The target is a DUF309 domain-containing protein from Thalassoglobus.

Target sequence: MSQPSFHLPPYTHIPGKTPHPFSDPQGHSYGQHDQKEIDEKSMFQHALFLFENGYYWEAHEAWEQVWIALKRRGPDADLIKGFIKLAACGVKCLEENRVGAERHLKRAQELLSSEKIDSSKRFASQLPNTQELIEQMRRRTEALSQPK

Starting minibinder: SEEKKKDLIDDLLVKALYSREYGNVDPDVTEKALKALKKLFEEKIKKKEKVDPEEVMKIIEEIISKEKSKPDAEKLVKHNKKKFEKAIAIANQ

The predicted pose of the binder on its target:
Amino acid sequence: MSQPSFHLPPYTHIPGKTPHPFSDPQGHSYGQHDQKEIDEKSMFQHALFLFENGYYWEAHEAWEQVWIALKRRGPDADLIKGFIKLAACGVKCLEENRVGAERHLKRAQELLSSEKIDSSKRFASQLPNTQELIEQMRRRTEALSQPK
Amino acid sequence: SEEKKKDLIDDLLVKALYSREYGNVDPDVTEKALKALKKLFEEKIKKKEKVDPEEVMKIIEEIISKEKSKPDAEKLVKHNKKKFEKAIAIANQ
């Protein structure tokens, strides 16, 4: 199977509502194996593409691969963790879980502050307008019902 | 060396806990499980005690089940059985 970076999967995973992509036989990526080596900059853009298309689960997985490749430490990894949290907020929004969405959004804002962005060099030339993405997710989170 | 042993164990635990088949959307949940397991392994190695596979499973179930179901935690462990077994074997050398 070629890399999925050029296509959107048939659906984005919503826990509890869709088949899990890798562990369910009906999942959109069932039977695919993890790549042993990744191109971190290319995977970052792939995750951003997925995120911008509302594929929050898949975006978080792609950014997580980058984060693990960075050994989960340092300013570049911290920035990626911020994007992972932003994608997790999106997943919680699709789950209609406002409390979870708010928690992840708050953490994403902390990790994607201007100071954190300025400390990261590896992805600097390919960063999106991060504040616009945060505001987009804030509006989606605020549109959710409060838990009963 | 003990540092090399610790690094090998850490790598196996990361690969197992971050597997895509049963991973968590929130890396903080996964990091909590990783930290708890690393602490267990380090304490057992320091005390020259054996790491018990059942204690490993219990930690994973307690942490992962708060954010997912208990069957999901069991599936994660089953899917990554060889990685957990290898980490335990390295620790118990």

Every structure and effect on binding here is computed, reflecting a model's judgment of the interface rather than a measurement.

Problem: What does D10L/P27I do to the starting binder?

Solution: It is predicted to be beneficial. In the binder's second helix, Ile27 keeps proline's contacts with target Trp67 and Ile84 and also reaches Glu64 and Lys81. In its first helix, Leu10 grazes target Arg72, where aspartate had no steady partner. Fuller packing may explain the gain, though neither replacement is tested alone. Both enter the baseline, the best design so far.

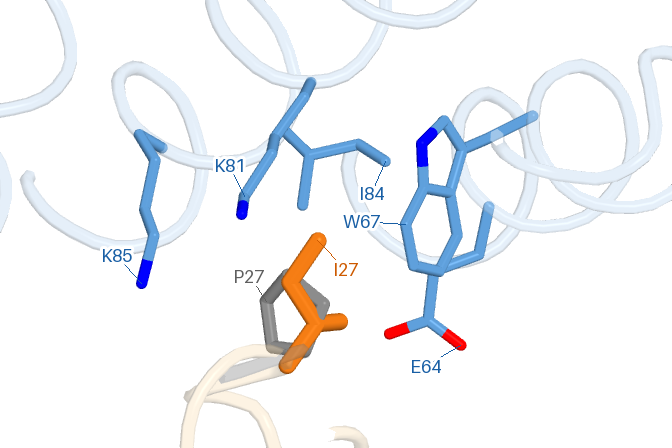
P27I beside target Glu64, Trp67, Lys81 and Ile84, with the old side chain gray, the new one orange and target residues blue. In every panel, a dashed line is a polar contact in that particular model; the discussion ignores those that don't recur across predictions.

Problem: How does E21H/V25Q/I27W compare with this baseline?

Solution: The combination is predicted to be beneficial and becomes the baseline. Binder Trp27 lies against target Trp67, Lys81, Ile84 and Lys85 and hydrogen-bonds to Glu64, a setting suited to a broad ring with a polar NH. In the binder's loop, His21 keeps target Phe22 but loses His20 and Ser23, while Gln25 trades valine's packing for a light touch on target Trp57. Binder Asp11 gains salt bridges to target Lys71 and Arg72, although binder Asp26 and Asp28 lose theirs to target Lys85 and Lys81, respectively. Tryptophan plausibly helps offset the losses, but its share is not isolated.

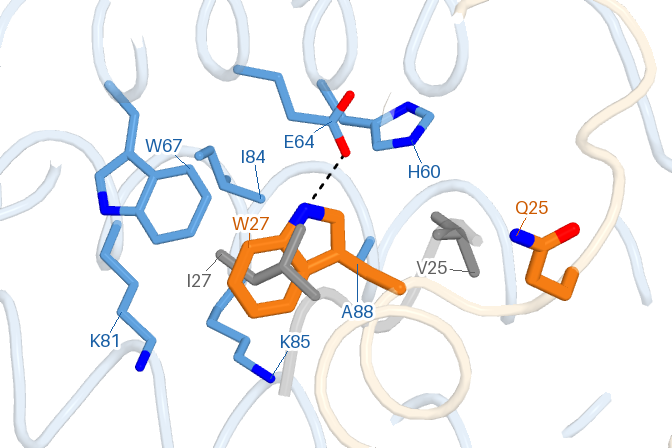
I27W and V25Q near target His60, Glu64, Trp67 and Ile84.

Problem: What follows from V14K/R20E/N24I?

Solution: The set is predicted to be strongly deleterious, leaving no reliable binding arrangement. In the baseline, binder Val14 rests against target Ile68 and Arg72, binder Arg20 forms a salt bridge with target Asp34, and binder Asn24 hydrogen-bonds to target His13. The first two replacements could bring like charges together, and the third removes a polar side chain.

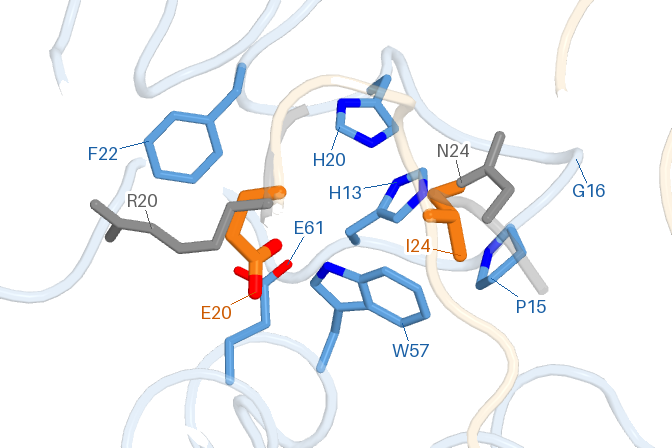
R20E and N24I on the baseline pose, near target His13, Phe22 and Glu61.

Problem: How does D7E/D26H fare?

Solution: This pair is predicted to be strongly deleterious. Binder Asp26 forms salt bridges with target Lys92 and Arg103 and a hydrogen bond with His104, whereas histidine finds no lasting partner. Binder Glu7 also has none, but Asp7 only brushed target Arg73. Losing the loop's carboxylate beside a basic patch is therefore the likelier cause.

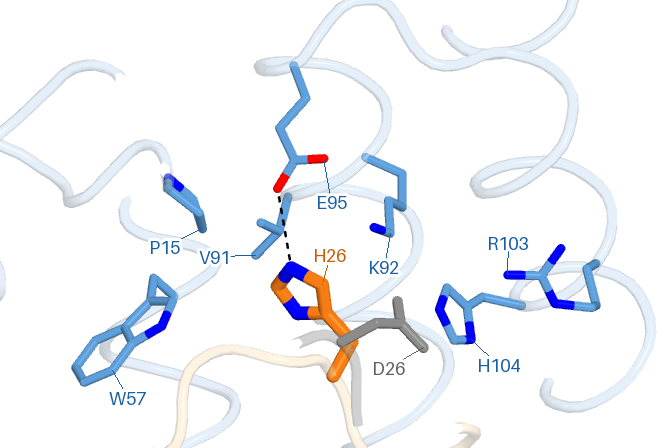
D26H near target Lys92, Arg103 and His104.

Problem: What is the effect of R20T/N24E/Q25I?

Solution: It is predicted to be highly deleterious, and the binder cannot be placed with confidence. Threonine lacks the charge and reach with which binder Arg20 engages target Asp34, Phe22 and Glu61. Binder Glu24 may disturb the hydrogen bond to target His13. Restoring a hydrophobic residue at binder position 25 is not enough to compensate.

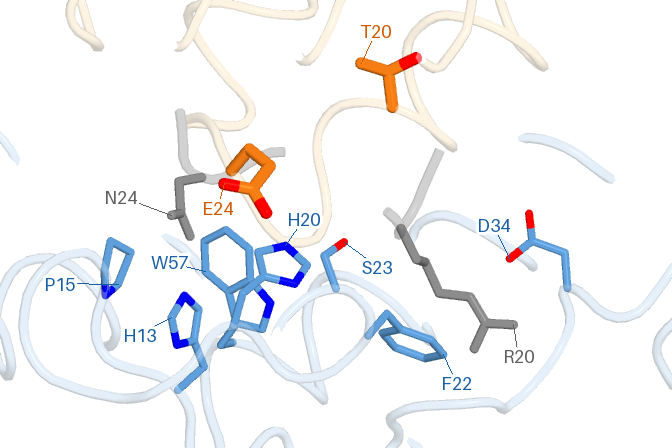
R20T and N24E on the baseline pose, near target His13, Phe22 and Asp34.

Problem: Does L10Y/N24P/W27P help or hurt?

Solution: The trio is predicted to be strongly deleterious, and the binder shifts. Its Tyr10 hydrogen-bonds to target Arg72, but Pro24 loses target His13, and Pro27 keeps only target Trp67 and Ile84. Binder Asp11 also loses its salt bridges. Reduced packing and proline's backbone constraints probably outweigh the new bond.

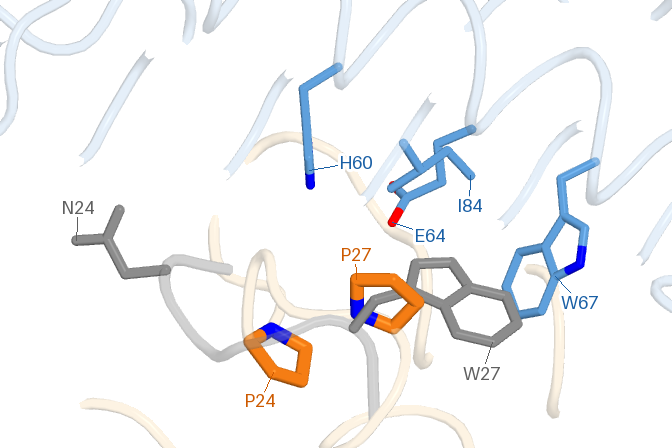
W27P and N24P near target Trp67 and Ile84, with the old binder overlaid on the new pose.

Problem: What happens with Y22S/D28N?

Solution: The pair is predicted to be deleterious. Binder Tyr22 makes backbone hydrogen bonds with target His20 and Ser23; serine loses them, perhaps because the ring helped seat the loop. Binder Asn28 still touches target His104, but exchanges salt bridges with target Lys85 and Arg103 for a hydrogen bond to Lys85. A neutral amide seems only a partial substitute here.

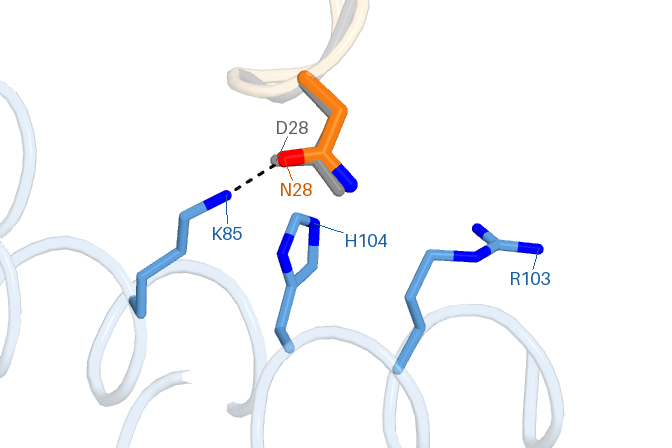
D28N beside target Lys85, Arg103 and His104.

Problem: How does the baseline respond to V14W/Y18V/R20L?

Solution: The change is predicted to be severely deleterious, with no dependable model of the complex. Binder Tyr18 spans target Glu64, Trp67 and Ile68, a surface valine probably cannot cover. Binder Leu20 cannot form a salt bridge with target Asp34, and binder Trp14 may crowd the space valine occupied. Any of these could contribute.

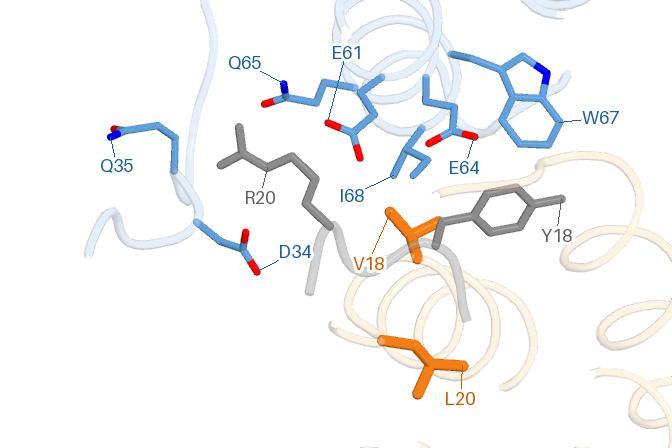
R20L and Y18V on the baseline pose, near target Asp34, Trp67 and Ile68.

Problem: What does R20E/H21D do?

Solution: Together they are predicted to be strongly deleterious, and the binder's placement becomes uncertain. Both original residues lean on target Phe22. Carboxylates are poor partners for an aromatic face, and binder Glu20 would probably be repelled by target Asp34 and Glu61.

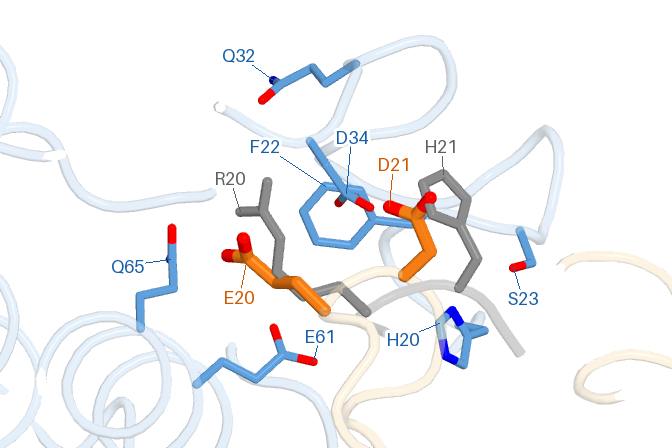
R20E and H21D on the baseline pose, near target Phe22, Asp34 and Glu61.

Problem: Where does R20K/H21L/Q25G stand against the baseline?

Solution: It is predicted to be highly deleterious, yielding no convincing complex. Lysine preserves the charge at binder position 20, but lacks arginine's flat guanidinium group, which may matter beside target Phe22 and Asp34. Losing the ring of binder His21 or loosening the loop with glycine could equally be responsible.

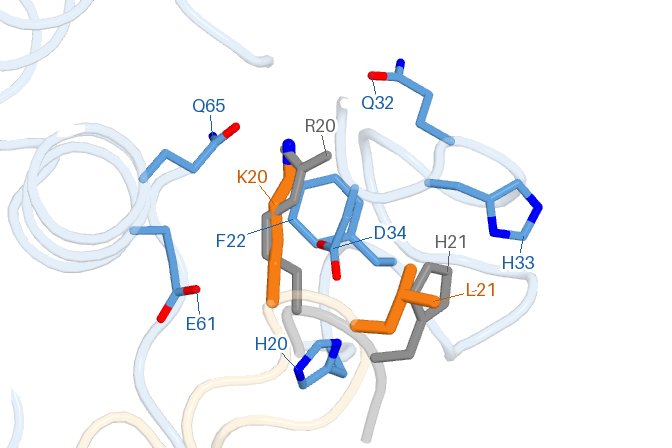
R20K and H21L near target Phe22, Asp34 and Glu61.

Problem: What comes of V14G/D26E/E31N?

Solution: This set is predicted to be strongly deleterious, and no trustworthy pose emerges. Glycine removes the side chain that meets target Ile68 and Arg72 and may weaken the binder's helix. Binder Asn31 lacks the charge that paired glutamate with target Lys81 and Lys85. Binder Glu26 stays acidic, but its extra length may fit poorly.

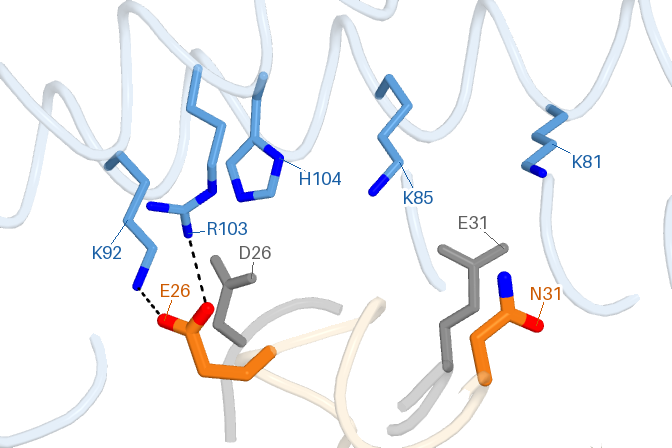
D26E and E31N near target Lys81, Lys85, Lys92 and Arg103.

Problem: How does Y18S/D28S turn out?

Solution: The two serines are predicted to be severely deleterious, leaving the binding mode unresolved. Serine is probably too small to match binder Tyr18 against target Trp67 and Ile68, and it lacks the charge binder Asp28 offers target Lys85 and Arg103.

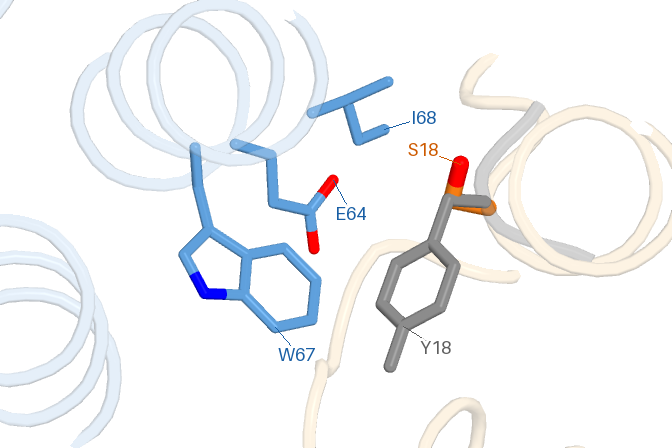
Y18S on the baseline pose, beside target Glu64, Trp67 and Ile68.

Problem: What should be expected of R20E/N24I/W27T?

Solution: It is predicted to be strongly deleterious, with no credible docking. The replacements reverse the charge facing target Asp34, remove the amide beside target His13, and take away the large ring among target Trp67, Ile84 and Lys85. Several attachment points probably weaken at once.

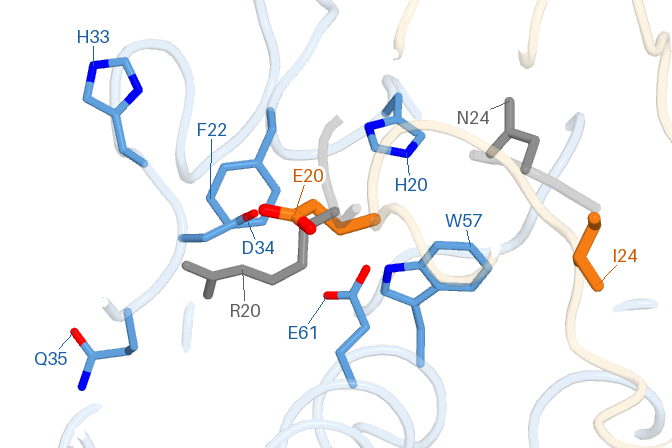
R20E and N24I near target Phe22, Asp34 and Trp57.

Problem: What difference does D11W/Y18K make?

Solution: The pair is predicted to be highly deleterious, and the binder finds no well-defined position. Tryptophan cannot reproduce the salt bridges from binder Asp11 to target Lys71 and Arg72. Binder Lys18 might pair with target Glu64, but offers no ring to target Trp67 and Ile68.

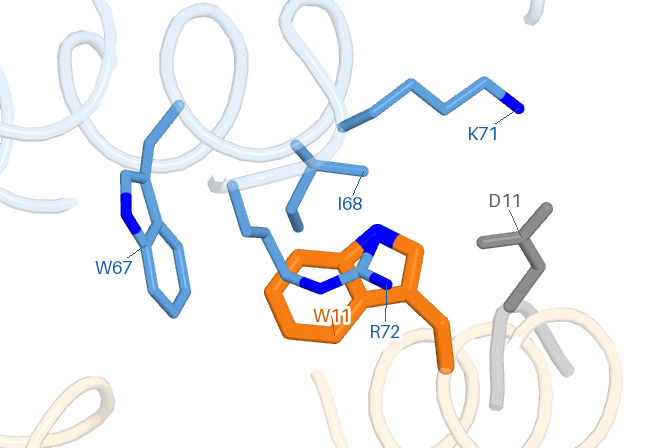
D11W on the baseline pose, beside target Lys71 and Arg72.

Problem: How does the binder fare with D7W/L10F/N24S?

Solution: These replacements are predicted to be strongly deleterious, giving no reliable complex. Serine may be too short to preserve the bond from binder Asn24 to target His13, while the new rings add bulk near target Arg72 and Arg73. The baseline contacts do not settle the cause.

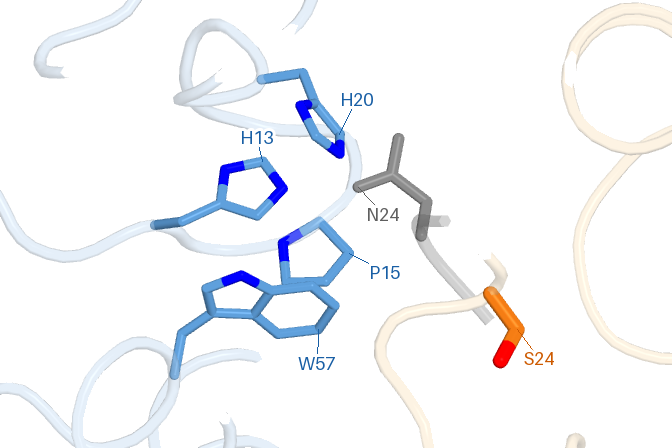
N24S on the baseline pose, near target His13 and Trp57.

Problem: What results from L10H/V14A/D28N?

Solution: The combination is predicted to be severely deleterious. Binder His10 only skims target Arg72, binder Ala14 keeps that arginine but loses target Ile68, and binder Asn28 has no stable partner. Backbone hydrogen bonds from the binder's loop also disappear. D28N retained contacts alongside Y22S, so the first-helix replacements may add to the damage here.

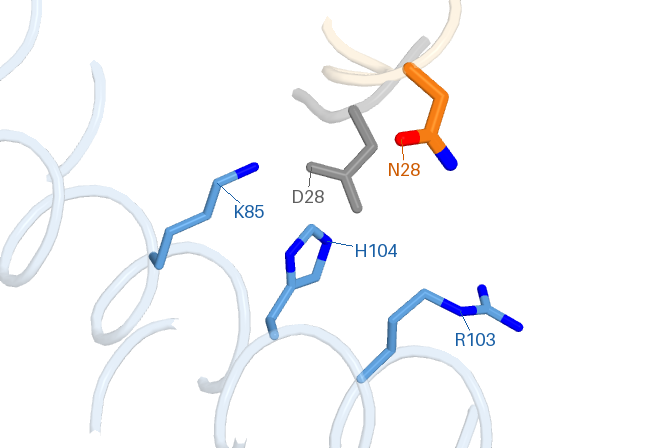
D28N with target Lys85, Arg103 and His104.

Problem: Does Y18F/S19Y/D26P alter predicted binding?

Solution: It is predicted to be strongly deleterious, with the binder's orientation left in doubt. Phenylalanine keeps the ring at binder position 18, while Tyr19 adds bulk near target Asp34. Proline removes the charge facing target Lys92 and Arg103, a plausible cause given the trial containing D26H.

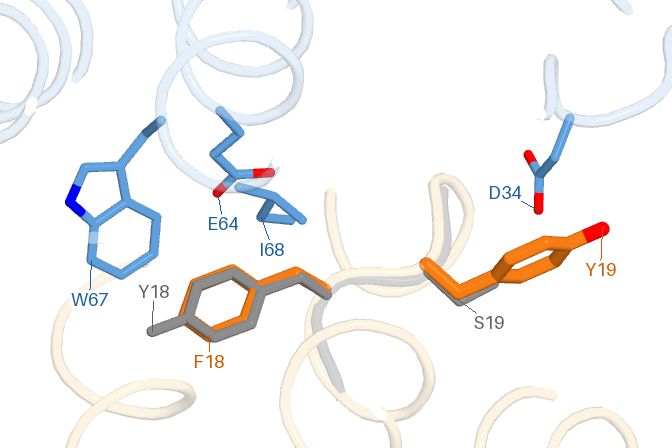
Y18F and S19Y on the baseline pose, near target Asp34, Glu64 and Trp67.

Problem: What is the outcome of V14K/R20E/Y22Q?

Solution: The set is predicted to be highly deleterious, and no clear binding mode appears. Binder Lys14 would approach target Arg72, and binder Glu20 target Asp34, suggesting repulsion at both sites. Binder Gln22 also gives up the ring beside target Ser23.

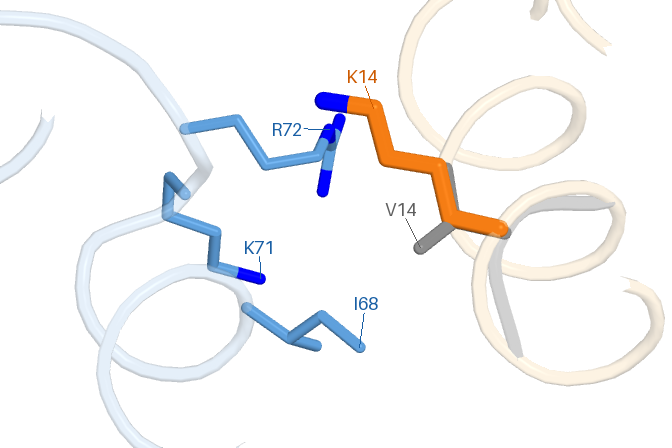
V14K on the baseline pose, near target Ile68, Lys71 and Arg72.

The best design overall comes from the second trial. It carries D10L/E21H/V25Q/P27W relative to the start, has a confidently modelled interface, and is predicted to bind far better.

Final sequence: SEEKKKDLILDLLVKALYSRHYGNQDWDVTEKALKALKKLFEEKIKKKEKVDPEEVMKIIEEIISKEKSKPDAEKLVKHNKKKFEKAIAIANQ

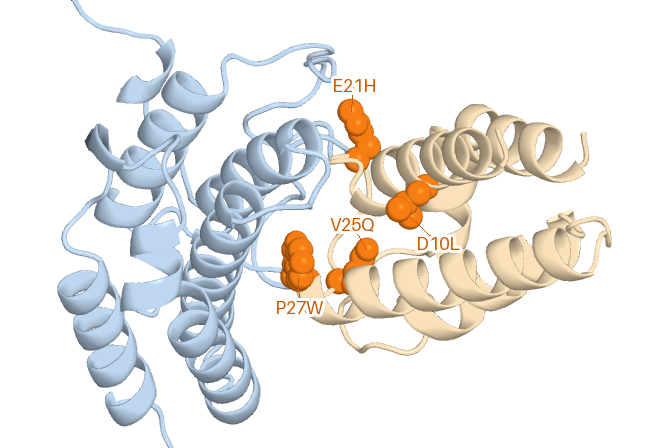
The final complex, with the target pale blue, the binder pale orange and side chains that differ from the start as orange spheres.

The predictions favor a binder that packs around target Trp67, Ile68 and Ile84, using a compact hydrophobic Val14 and aromatic Tyr18 and Trp27, with its Leu10 against target Arg72. They also favor complementary charges: binder Asp11 for target Lys71 and Arg72; binder Asp26, Asp28 and Glu31 for the target patch of Lys81, Lys85, Lys92 and Arg103; and binder Arg20 for target Asp34. In the favored loop, binder His21 meets target Phe22, while binder Tyr22, Gly23 and Asn24 supply hydrogen bonds to the target region around His13, His20 and Ser23.

Because replacements always came in groups, these individual preferences are inferences. Taken together, the predictions argue against neutralizing or reversing the paired charges, shrinking the packing residues, and introducing proline or additional glycine into the binding loop.